User: The target is an AMP-binding protein from Alteromonadales: GQSLTYKELDRRANQLAHYLRNIHGVGPDKLVGVCLERGFEMVISIMGILKAGGAYVPLDPSYPGSRLAYMVKDACMDTVLTVSSVSSRLPEGEFTQVLLDELTLLDGYSEASPKVIDTAVTSDNLAYVIYTSGSTGQPKGVMVEH

The starting design is a 71-residue minibinder: MSEEEEILDKQFEMLGGEEELEKIGIDPLKFSKEMIRIFRARAENEDDEERKRLFKKMAEKFEELLKKLEQ

Here is the predicted structure of the unmutated complex.
Amino acid sequence: GQSLTYKELDRRANQLAHYLRNIHGVGPDKLVGVCLERGFEMVISIMGILKAGGAYVPLDPSYPGSRLAYMVKDACMDTVLTVSSVSSRLPEGEFTQVLLDELTLLDGYSEASPKVIDTAVTSDNLAYVIYTSGSTGQPKGVMVEH
Amino acid sequence: MSEEEEILDKQFEMLGGEEELEKIGIDPLKFSKEMIRIFRARAENEDDEERKRLFKKMAEKFEELLKKLEQ
Repeated sequence: GQSLTYKELDRRANQLAHYLRNIHGVGPDKLVGVCLERGFEMVISIMGILKAGGAYVPLDPSYPGSRLAYMVKDACMDTVLTVSSVSSRLPEGEFTQVLLDELTLLDGYSEASPKVIDTAVTSDNLAYVIYTSGSTGQPKGVMVEH
Repeated sequence: MSEEEEILDKQFEMLGGEEELEKIGIDPLKFSKEMIRIFRARAENEDDEERKRLFKKMAEKFEELLKKLEQ
């Protein structure tokens, strides 16, 4: 039931957090894109990024590809979490797409919650993440036309 | 309502309310407790006061959900 599904969620989020830290260097000041529809994979992704000590940036898959490209480039994202069915919506660029429906990538990583990292993250990075996830682009440093 | 509060509400909705969590089979009680733990831990380890405040506000949104679920 729901308890078993939550255990799987927690397990996969912990494995993802370790993977992100070890393979993609995720931690303080690292913005990780999340280009997913609502669902289990989105929850795993956000939990995993937060547990890794990073910051997530929602990339709505319904946005035009040019807008997604702009957001990824503007935020200097190295890594975007997605799934095979959404992957084609993302532009080609100098970033890595991590396909969560390829779960075998995570099988060798620890299922234990990672240790919390004590780190400084600039206020500009967090403000940008919050702003772009919900706003039209009128603030200082806006990179998206409206 | 402030622009900040609208953004936080959208992020909270993205992680799902009780109905969405139930649709995907996630126990809302356990999930809310874990999200509170994660956001409070992030806040405690955050040097920047604005980010600390934002993490605390996200934790508070899940605390409110938890209170509703426990009624």

How does it sit on the target?

Expert: All structures and binding effects here are computed predictions, not laboratory measurements. On binder helix 1, Q11 hydrogen-bonds to target Y56, while M14 and L15 lie against target I46. I24 in helix 2 meets target G39, and the loop residue I26 rests on target L9, F40 and V43.

Along helix 3, F31 covers target Y6, L9, V43 and M47, and I38 and F39 meet target L50. E34 forms a salt bridge with target K51, though it also lies near the like-charged target D10. R42 hydrogen-bonds to the target's backbone.

User: Say whether the binder swaps I24→L and I38→L raise binding.

Expert: They do in the prediction, so this variant becomes the incumbent, the best design so far and the base for further swaps. L24 adds target F40 to G39, and L38 adds target M47 to L50 and K51. Leucine's shape may reach these hydrophobic neighbours better, but the pose shifts too, and neither swap can take sole credit.

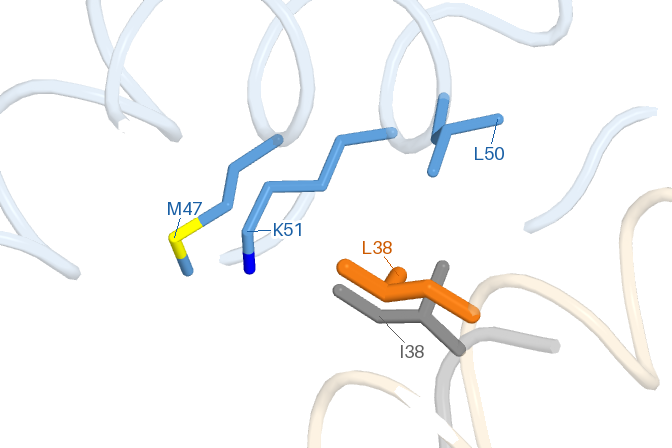
I38→L, with the old side chain gray, the new one orange, and target M47, L50 and K51 blue. Only one of the repeated predictions is pictured each time, with dashes for its possible hydrogen bonds; only those that persist from model to model count as bonds in the text.

User: Is L15→N with L38→V an upgrade over the incumbent?

Expert: No, it's a predicted downgrade. N15 trades hydrophobic contact with target V43 and I46 for a hydrogen bond to target Y56. The shorter V38 keeps only target L50, and the pose moves. The lost packing probably outweighs the new bond.

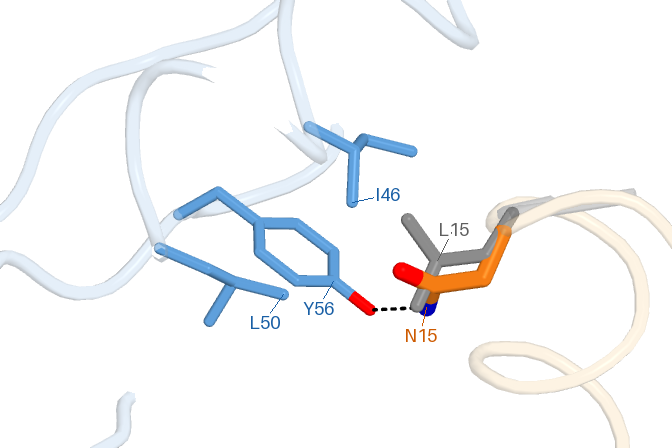
L15→N near target I46, L50 and Y56, with the old binder laid onto the new pose.

User: R42→N with D47→K: good idea or bad idea for binding?

Expert: Good idea; predicted affinity rises, and both carry forward. N42 bonds to the backbone of target L50, replacing arginine's bonds to target P28, G53 and G54. In the following loop, K47 makes a backbone hydrogen bond with target D29, where D47 had no stable partner. Removing a negative charge near that aspartate may help.

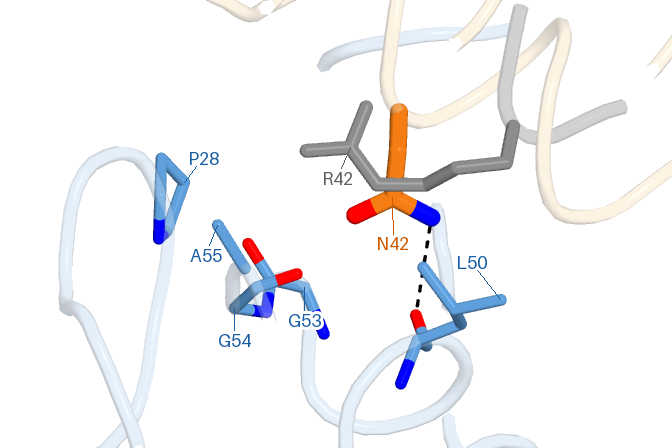
R42→N beside target P28, L50, G53 and G54.

User: True or false: with E13→D and K30→R, the binder no longer binds as well as the incumbent.

Expert: False; it is predicted to bind about as well, and the incumbent stays. In helix 3, R30 reproduces lysine's contacts with target S3 and Y6. In helix 1, D13 gains a backbone hydrogen bond with target R38, without evident benefit.

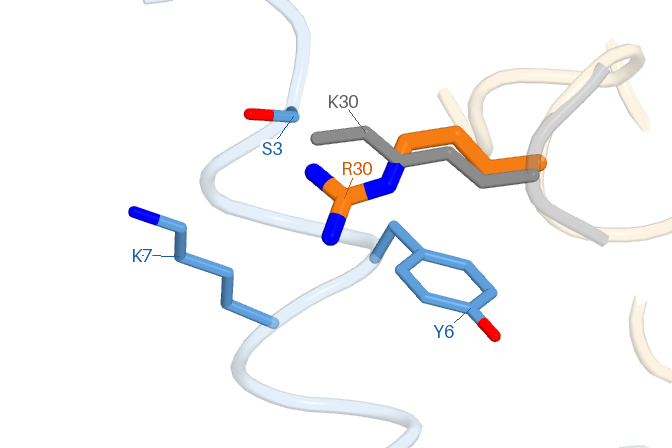
K30→R beside target S3, Y6 and K7.

User: Say whether E34→W with K56→F raises binding.

Expert: It doesn't; predicted binding falls sharply. The binder can't be placed reliably, so its new contacts are unknown. Tryptophan cannot keep the salt bridge to target K51, whereas K56 in helix 4 had no lasting contact, making position 34 the likelier cause.

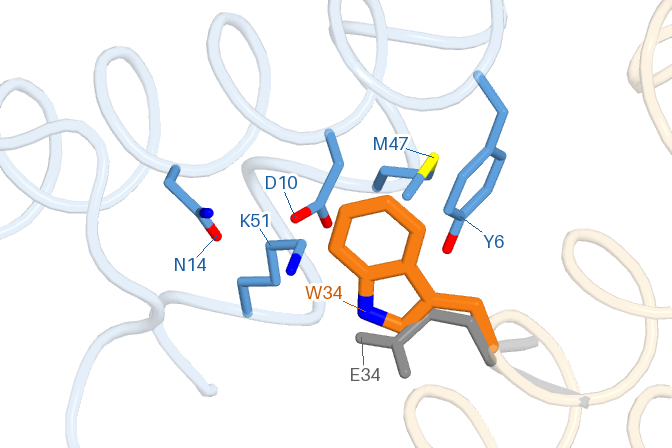
E34→W laid onto the earlier pose, near target Y6, D10 and K51.

User: Is E34→D with R37→Q an upgrade?

Expert: No, the modelled binding is weaker. D34 hydrogen-bonds to target Y6 but loses target K51 and remains near target D10. One helical turn along, Q37 removes a like-charge pairing with target K51. That relief apparently cannot offset the missing salt bridge.

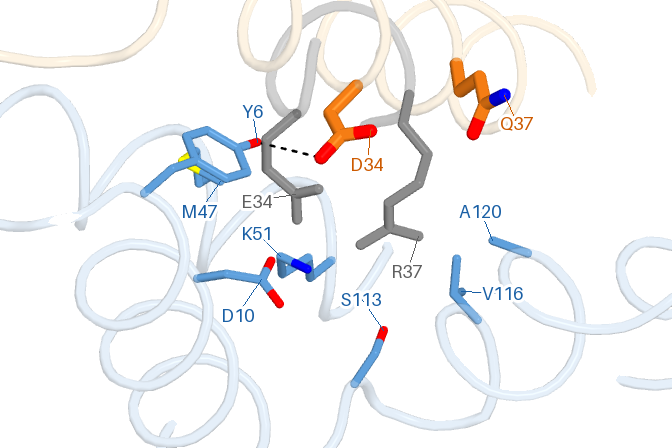
E34→D and R37→Q with target Y6, D10, K51 and S113.

User: R51→H with K56→L, both in helix 4: good idea or bad?

Expert: Bad idea; predicted binding drops. H51 leaves target L31 for L126 and A127, binder F55 loses target L50, and L56 finds no partner. Losing arginine's charge or reach may matter, but the contacts don't settle it.

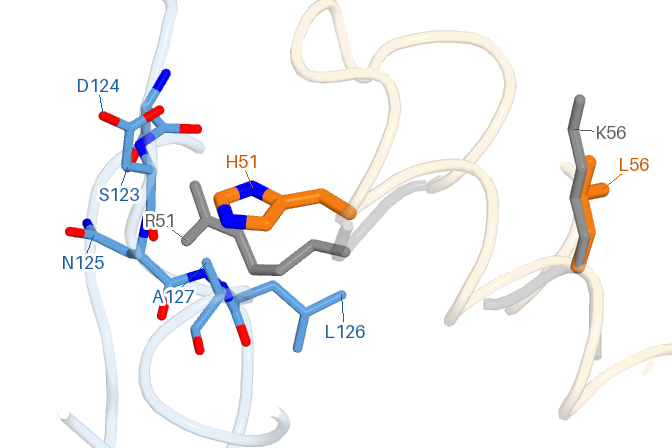
R51→H and K56→L with target L126 and A127, the old binder laid onto the new pose.

User: True or false: E34→K with N42→F binds less well than the incumbent.

Expert: True, far less well by prediction, and no dependable pose emerges. K34 would put a positive charge beside target K51, and F42 would put a bulky ring where asparagine bonds to the target's backbone. Either could disrupt the fit.

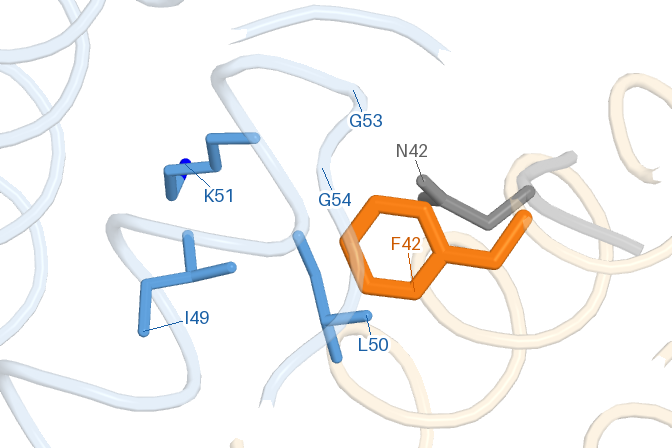
N42→F laid onto the earlier pose, near target L50, G53 and G54.

User: Say whether E20→F with E46→S raises binding.

Expert: It does in the prediction, and this variant becomes the incumbent. In helix 2, F20 keeps target R38 and adds V43, extending the hydrophobic contact. In the loop, S46 replaces a like-charge pairing with target D29 by a hydrogen bond, and binder R51 now forms a salt bridge with that aspartate. Both swaps plausibly contribute.

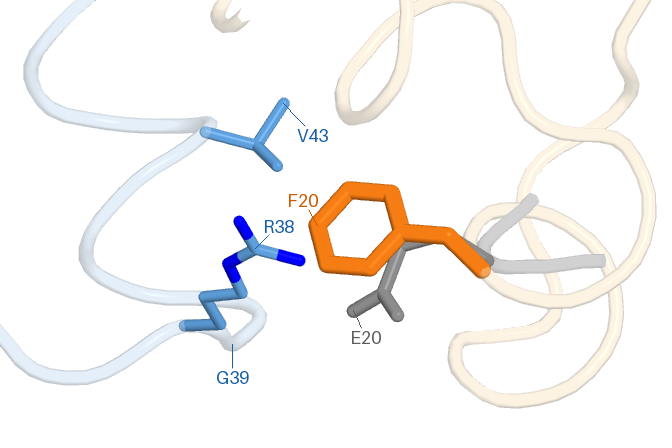
E20→F beside target R38, G39 and V43.

User: Is E34→I with R51→Y an upgrade?

Expert: No, it's a large predicted downgrade. I34 touches target Y6 and Y51 lies against target D29 and L31, but both salt bridges vanish and the pose shifts. Packing seems a poor substitute for these charge pairs.

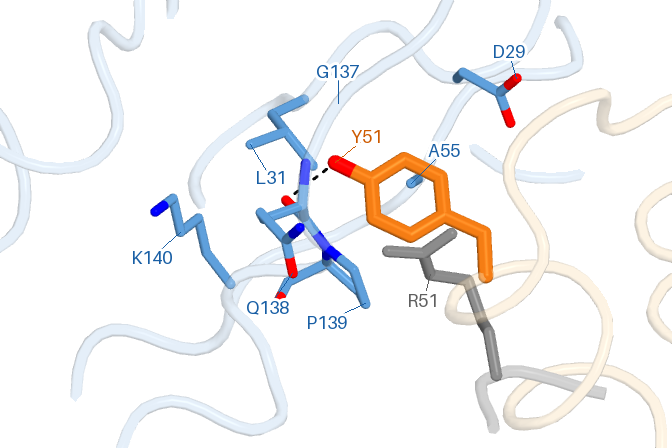
R51→Y near target D29, L31 and A55.

User: F20→I with P28→D: good idea or bad?

Expert: Bad idea; expected affinity falls. I20 only grazes target R38 and G39, losing the ring's contact with target V43. In helix 3, D28 gives up proline's faint contact with target Q2. The reduced coverage at position 20 is the more visible explanation.

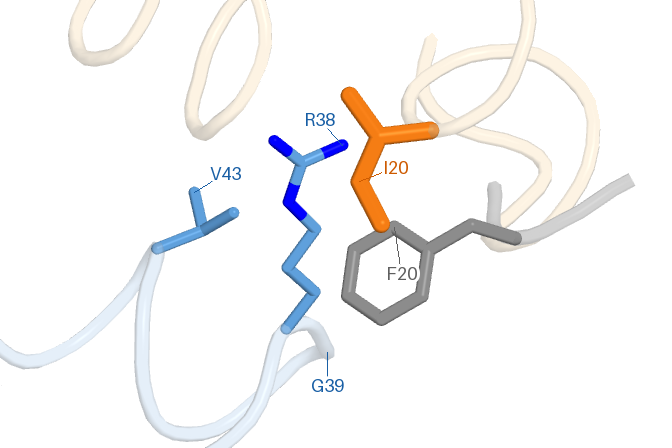
F20→I beside target R38, G39 and V43.

User: True or false: M14→L with D48→N weakens binding.

Expert: False; computed binding holds about level, and neither swap is kept. L14 meets target R38 and M42 as methionine does, suggesting either hydrophobic side chain serves. Loop position 48 only brushes target D29 in both designs.

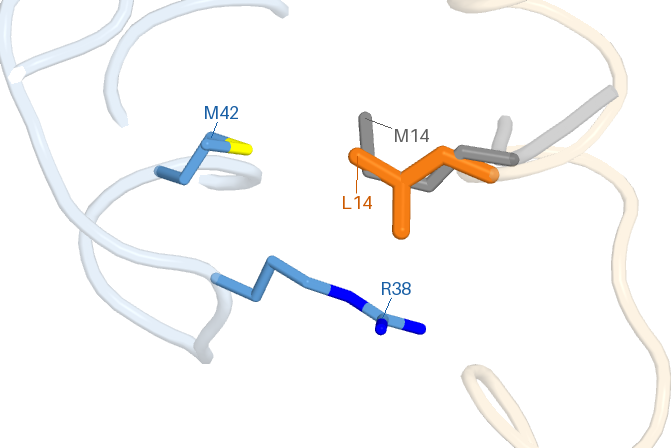
M14→L beside target R38 and M42.

User: Say whether L15→Q with A41→M raises binding.

Expert: It doesn't; it lowers predicted binding. Q15 keeps target I46 and bonds to target Y56, while M41 in helix 3 reaches target V116, where alanine only skimmed I117. Those gains don't explain the drop. As with N15, placing a polar amide against a hydrophobic patch may be costly.

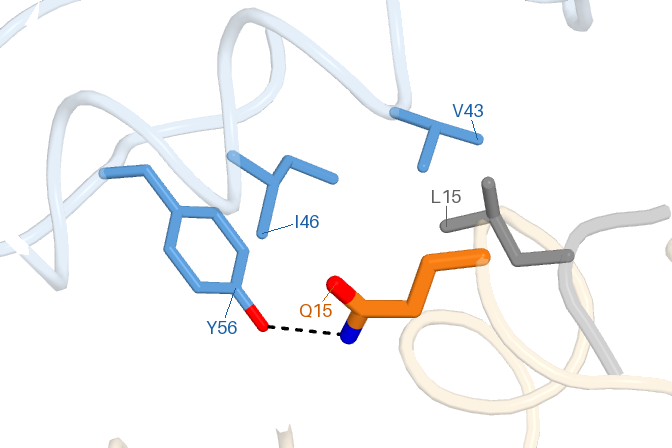
L15→Q beside target V43, I46 and Y56.

User: Is F31→I with K47→R an upgrade?

Expert: No, it's a downgrade in the prediction. I31 retains target Y6 but loses L9, V43 and M47, and R47 loses the backbone hydrogen bond with target D29. Isoleucine is probably too small to span the ring's patch, though either loss could count.

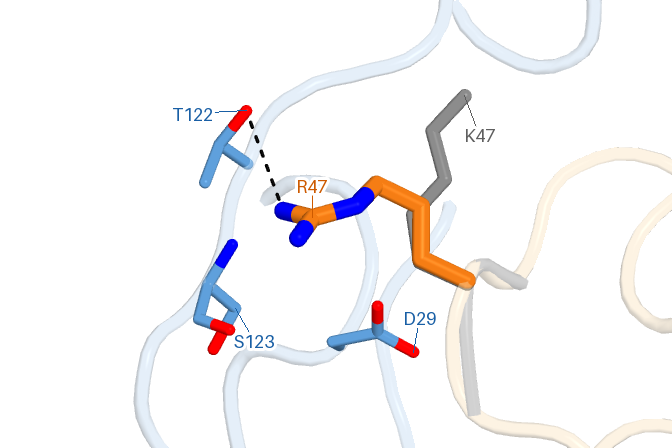
K47→R near target D29, T122 and S123, with the old binder laid onto the new pose.

User: F20→L with E34→P: good idea or bad?

Expert: Bad idea; predicted binding drops steeply. L20 makes only glancing contact with target R38, G39 and V43. P34 touches target Y6 but cannot pair with target K51, and the pose shifts. Proline may also distort helix 3, since it lacks the backbone hydrogen that helical bonding needs.

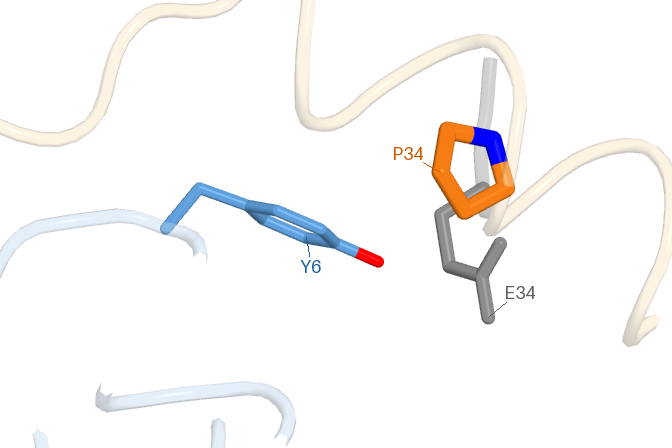
E34→P near target Y6, with the old binder laid onto the new pose.

User: True or false: I26→R with R37→E binds less well than the incumbent.

Expert: True, and the predicted loss is large. R26 leaves target L9, F40 and V43, while E37 loses arginine's hydrogen bond to target S113 without pairing with target K51. The pose changes and binder L24 loses its contacts too. A charged residue at 26 likely suits that oily patch poorly.

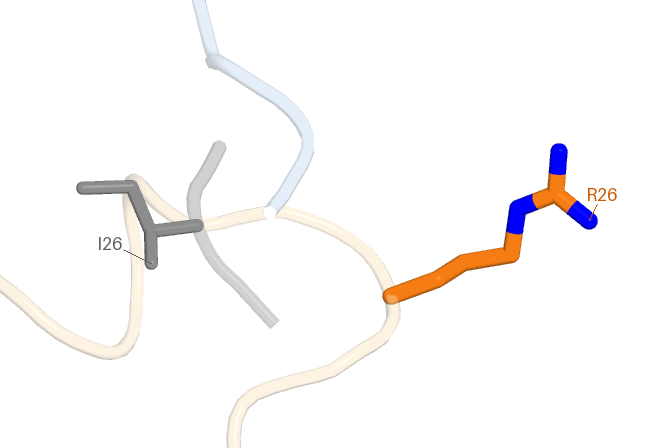
I26→R, with the old binder laid onto the new pose and no target residue close enough to draw.

User: Say whether I26→A with D27→S raises binding.

Expert: It doesn't; modelled binding weakens. A26 loses the same hydrophobic patch, and its loop neighbour S27 moves from target Q2 to Y6. Again the pose shifts and binder L24 disengages, suggesting that isoleucine's bulk helps seat this region.

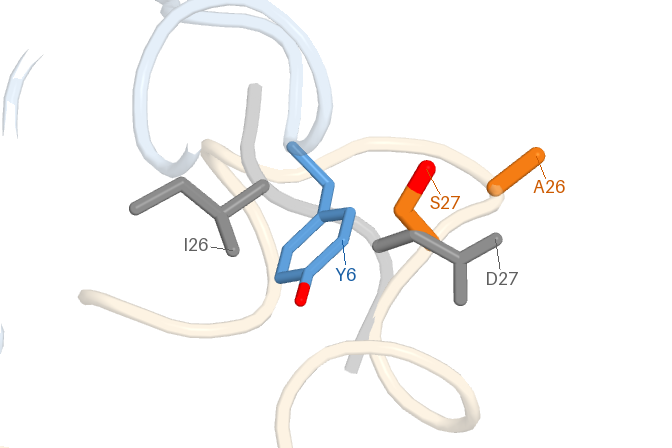
I26→A and D27→S near target Y6, with the old binder laid onto the new pose.

User: Is N42→Q with F55→I an upgrade?

Expert: No, it's a predicted step down. The longer Q42 bonds to the backbone of target G54 and A127 instead of L50, and I55 in helix 4 moves from target A55 to A127. In the altered pose, binder S46 loses its bond to target D29, so the new contacts may displace better ones.

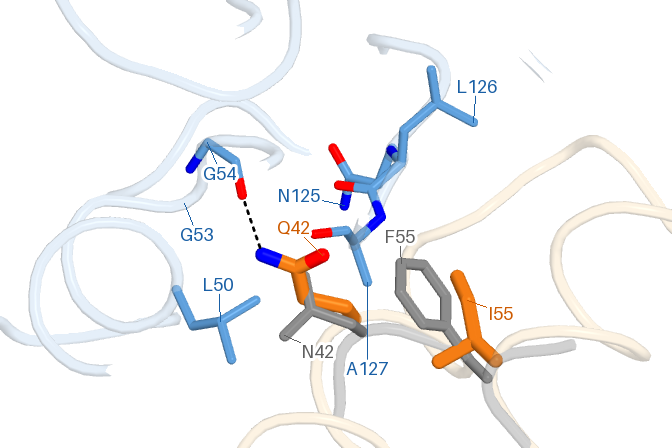
N42→Q and F55→I near target L50, G54 and A127, with the old binder laid onto the new pose.

User: L38→E with S46→I: good idea or bad?

Expert: Bad idea; computed affinity declines. E38 still meets target L50 and K51, but brings a charge against a partly hydrophobic surface. I46 cannot make serine's hydrogen bond to target D29, and the pose shifts. Either mismatch could be responsible.

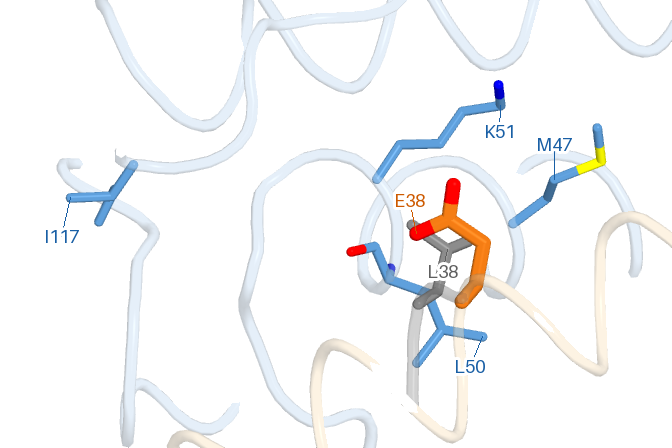
L38→E beside target M47, L50 and K51.

User: Which design is best overall?

Expert: The incumbent carrying E20→F, I24→L, I38→L, R42→N, E46→S and D47→K. It is predicted to bind far better than the start, with a confidently modelled interface.

Its sequence is: MSEEEEILDKQFEMLGGEEFLEKLGIDPLKFSKEMIRLFRANAENSKDEERKRLFKKMAEKFEELLKKLEQ

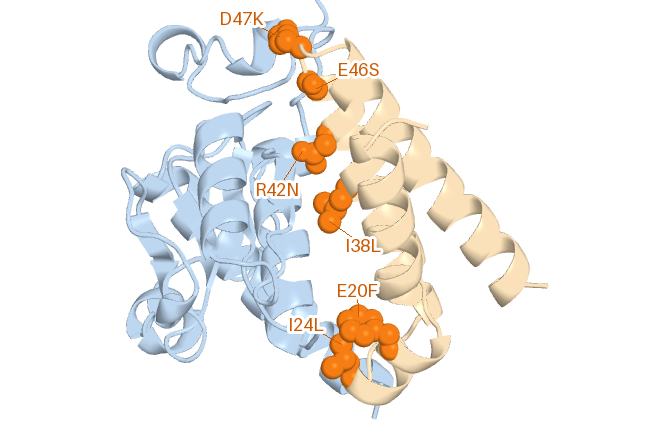
The final complex, with the target pale blue, the binder pale orange and the side chains that differ from the start as orange spheres.

User: What does this target want from a binder?

Expert: The predictions favor broad hydrophobic coverage with well-matched polar contacts alongside. Because the swaps come in pairs, each position's role is an inference.

Binder F20, L24, I26 and F31 cover the patch around target L9, F40, V43 and M47, with aromatic rings favored at 20 and 31 and aliphatic bulk at 26. Binder L15, L38 and F39 continue across target I46 and L50, and position 14 appears to accept methionine or leucine.

Among polar residues, the predictions favor glutamate at 34 to reach target K51; every variant replacing it fares worse. They also favor a compact asparagine at 42 against the target's backbone, and binder S46, K47 and R51 around target D29. Lysine and arginine both seem to serve at 30.

They disfavor polar or charged side chains at 15, 26 and 38, smaller ones at 20, 26, 31 and 38, and acidic ones at 46 and 47. An added hydrogen bond is not expected to pay off when it costs hydrophobic packing or a salt bridge.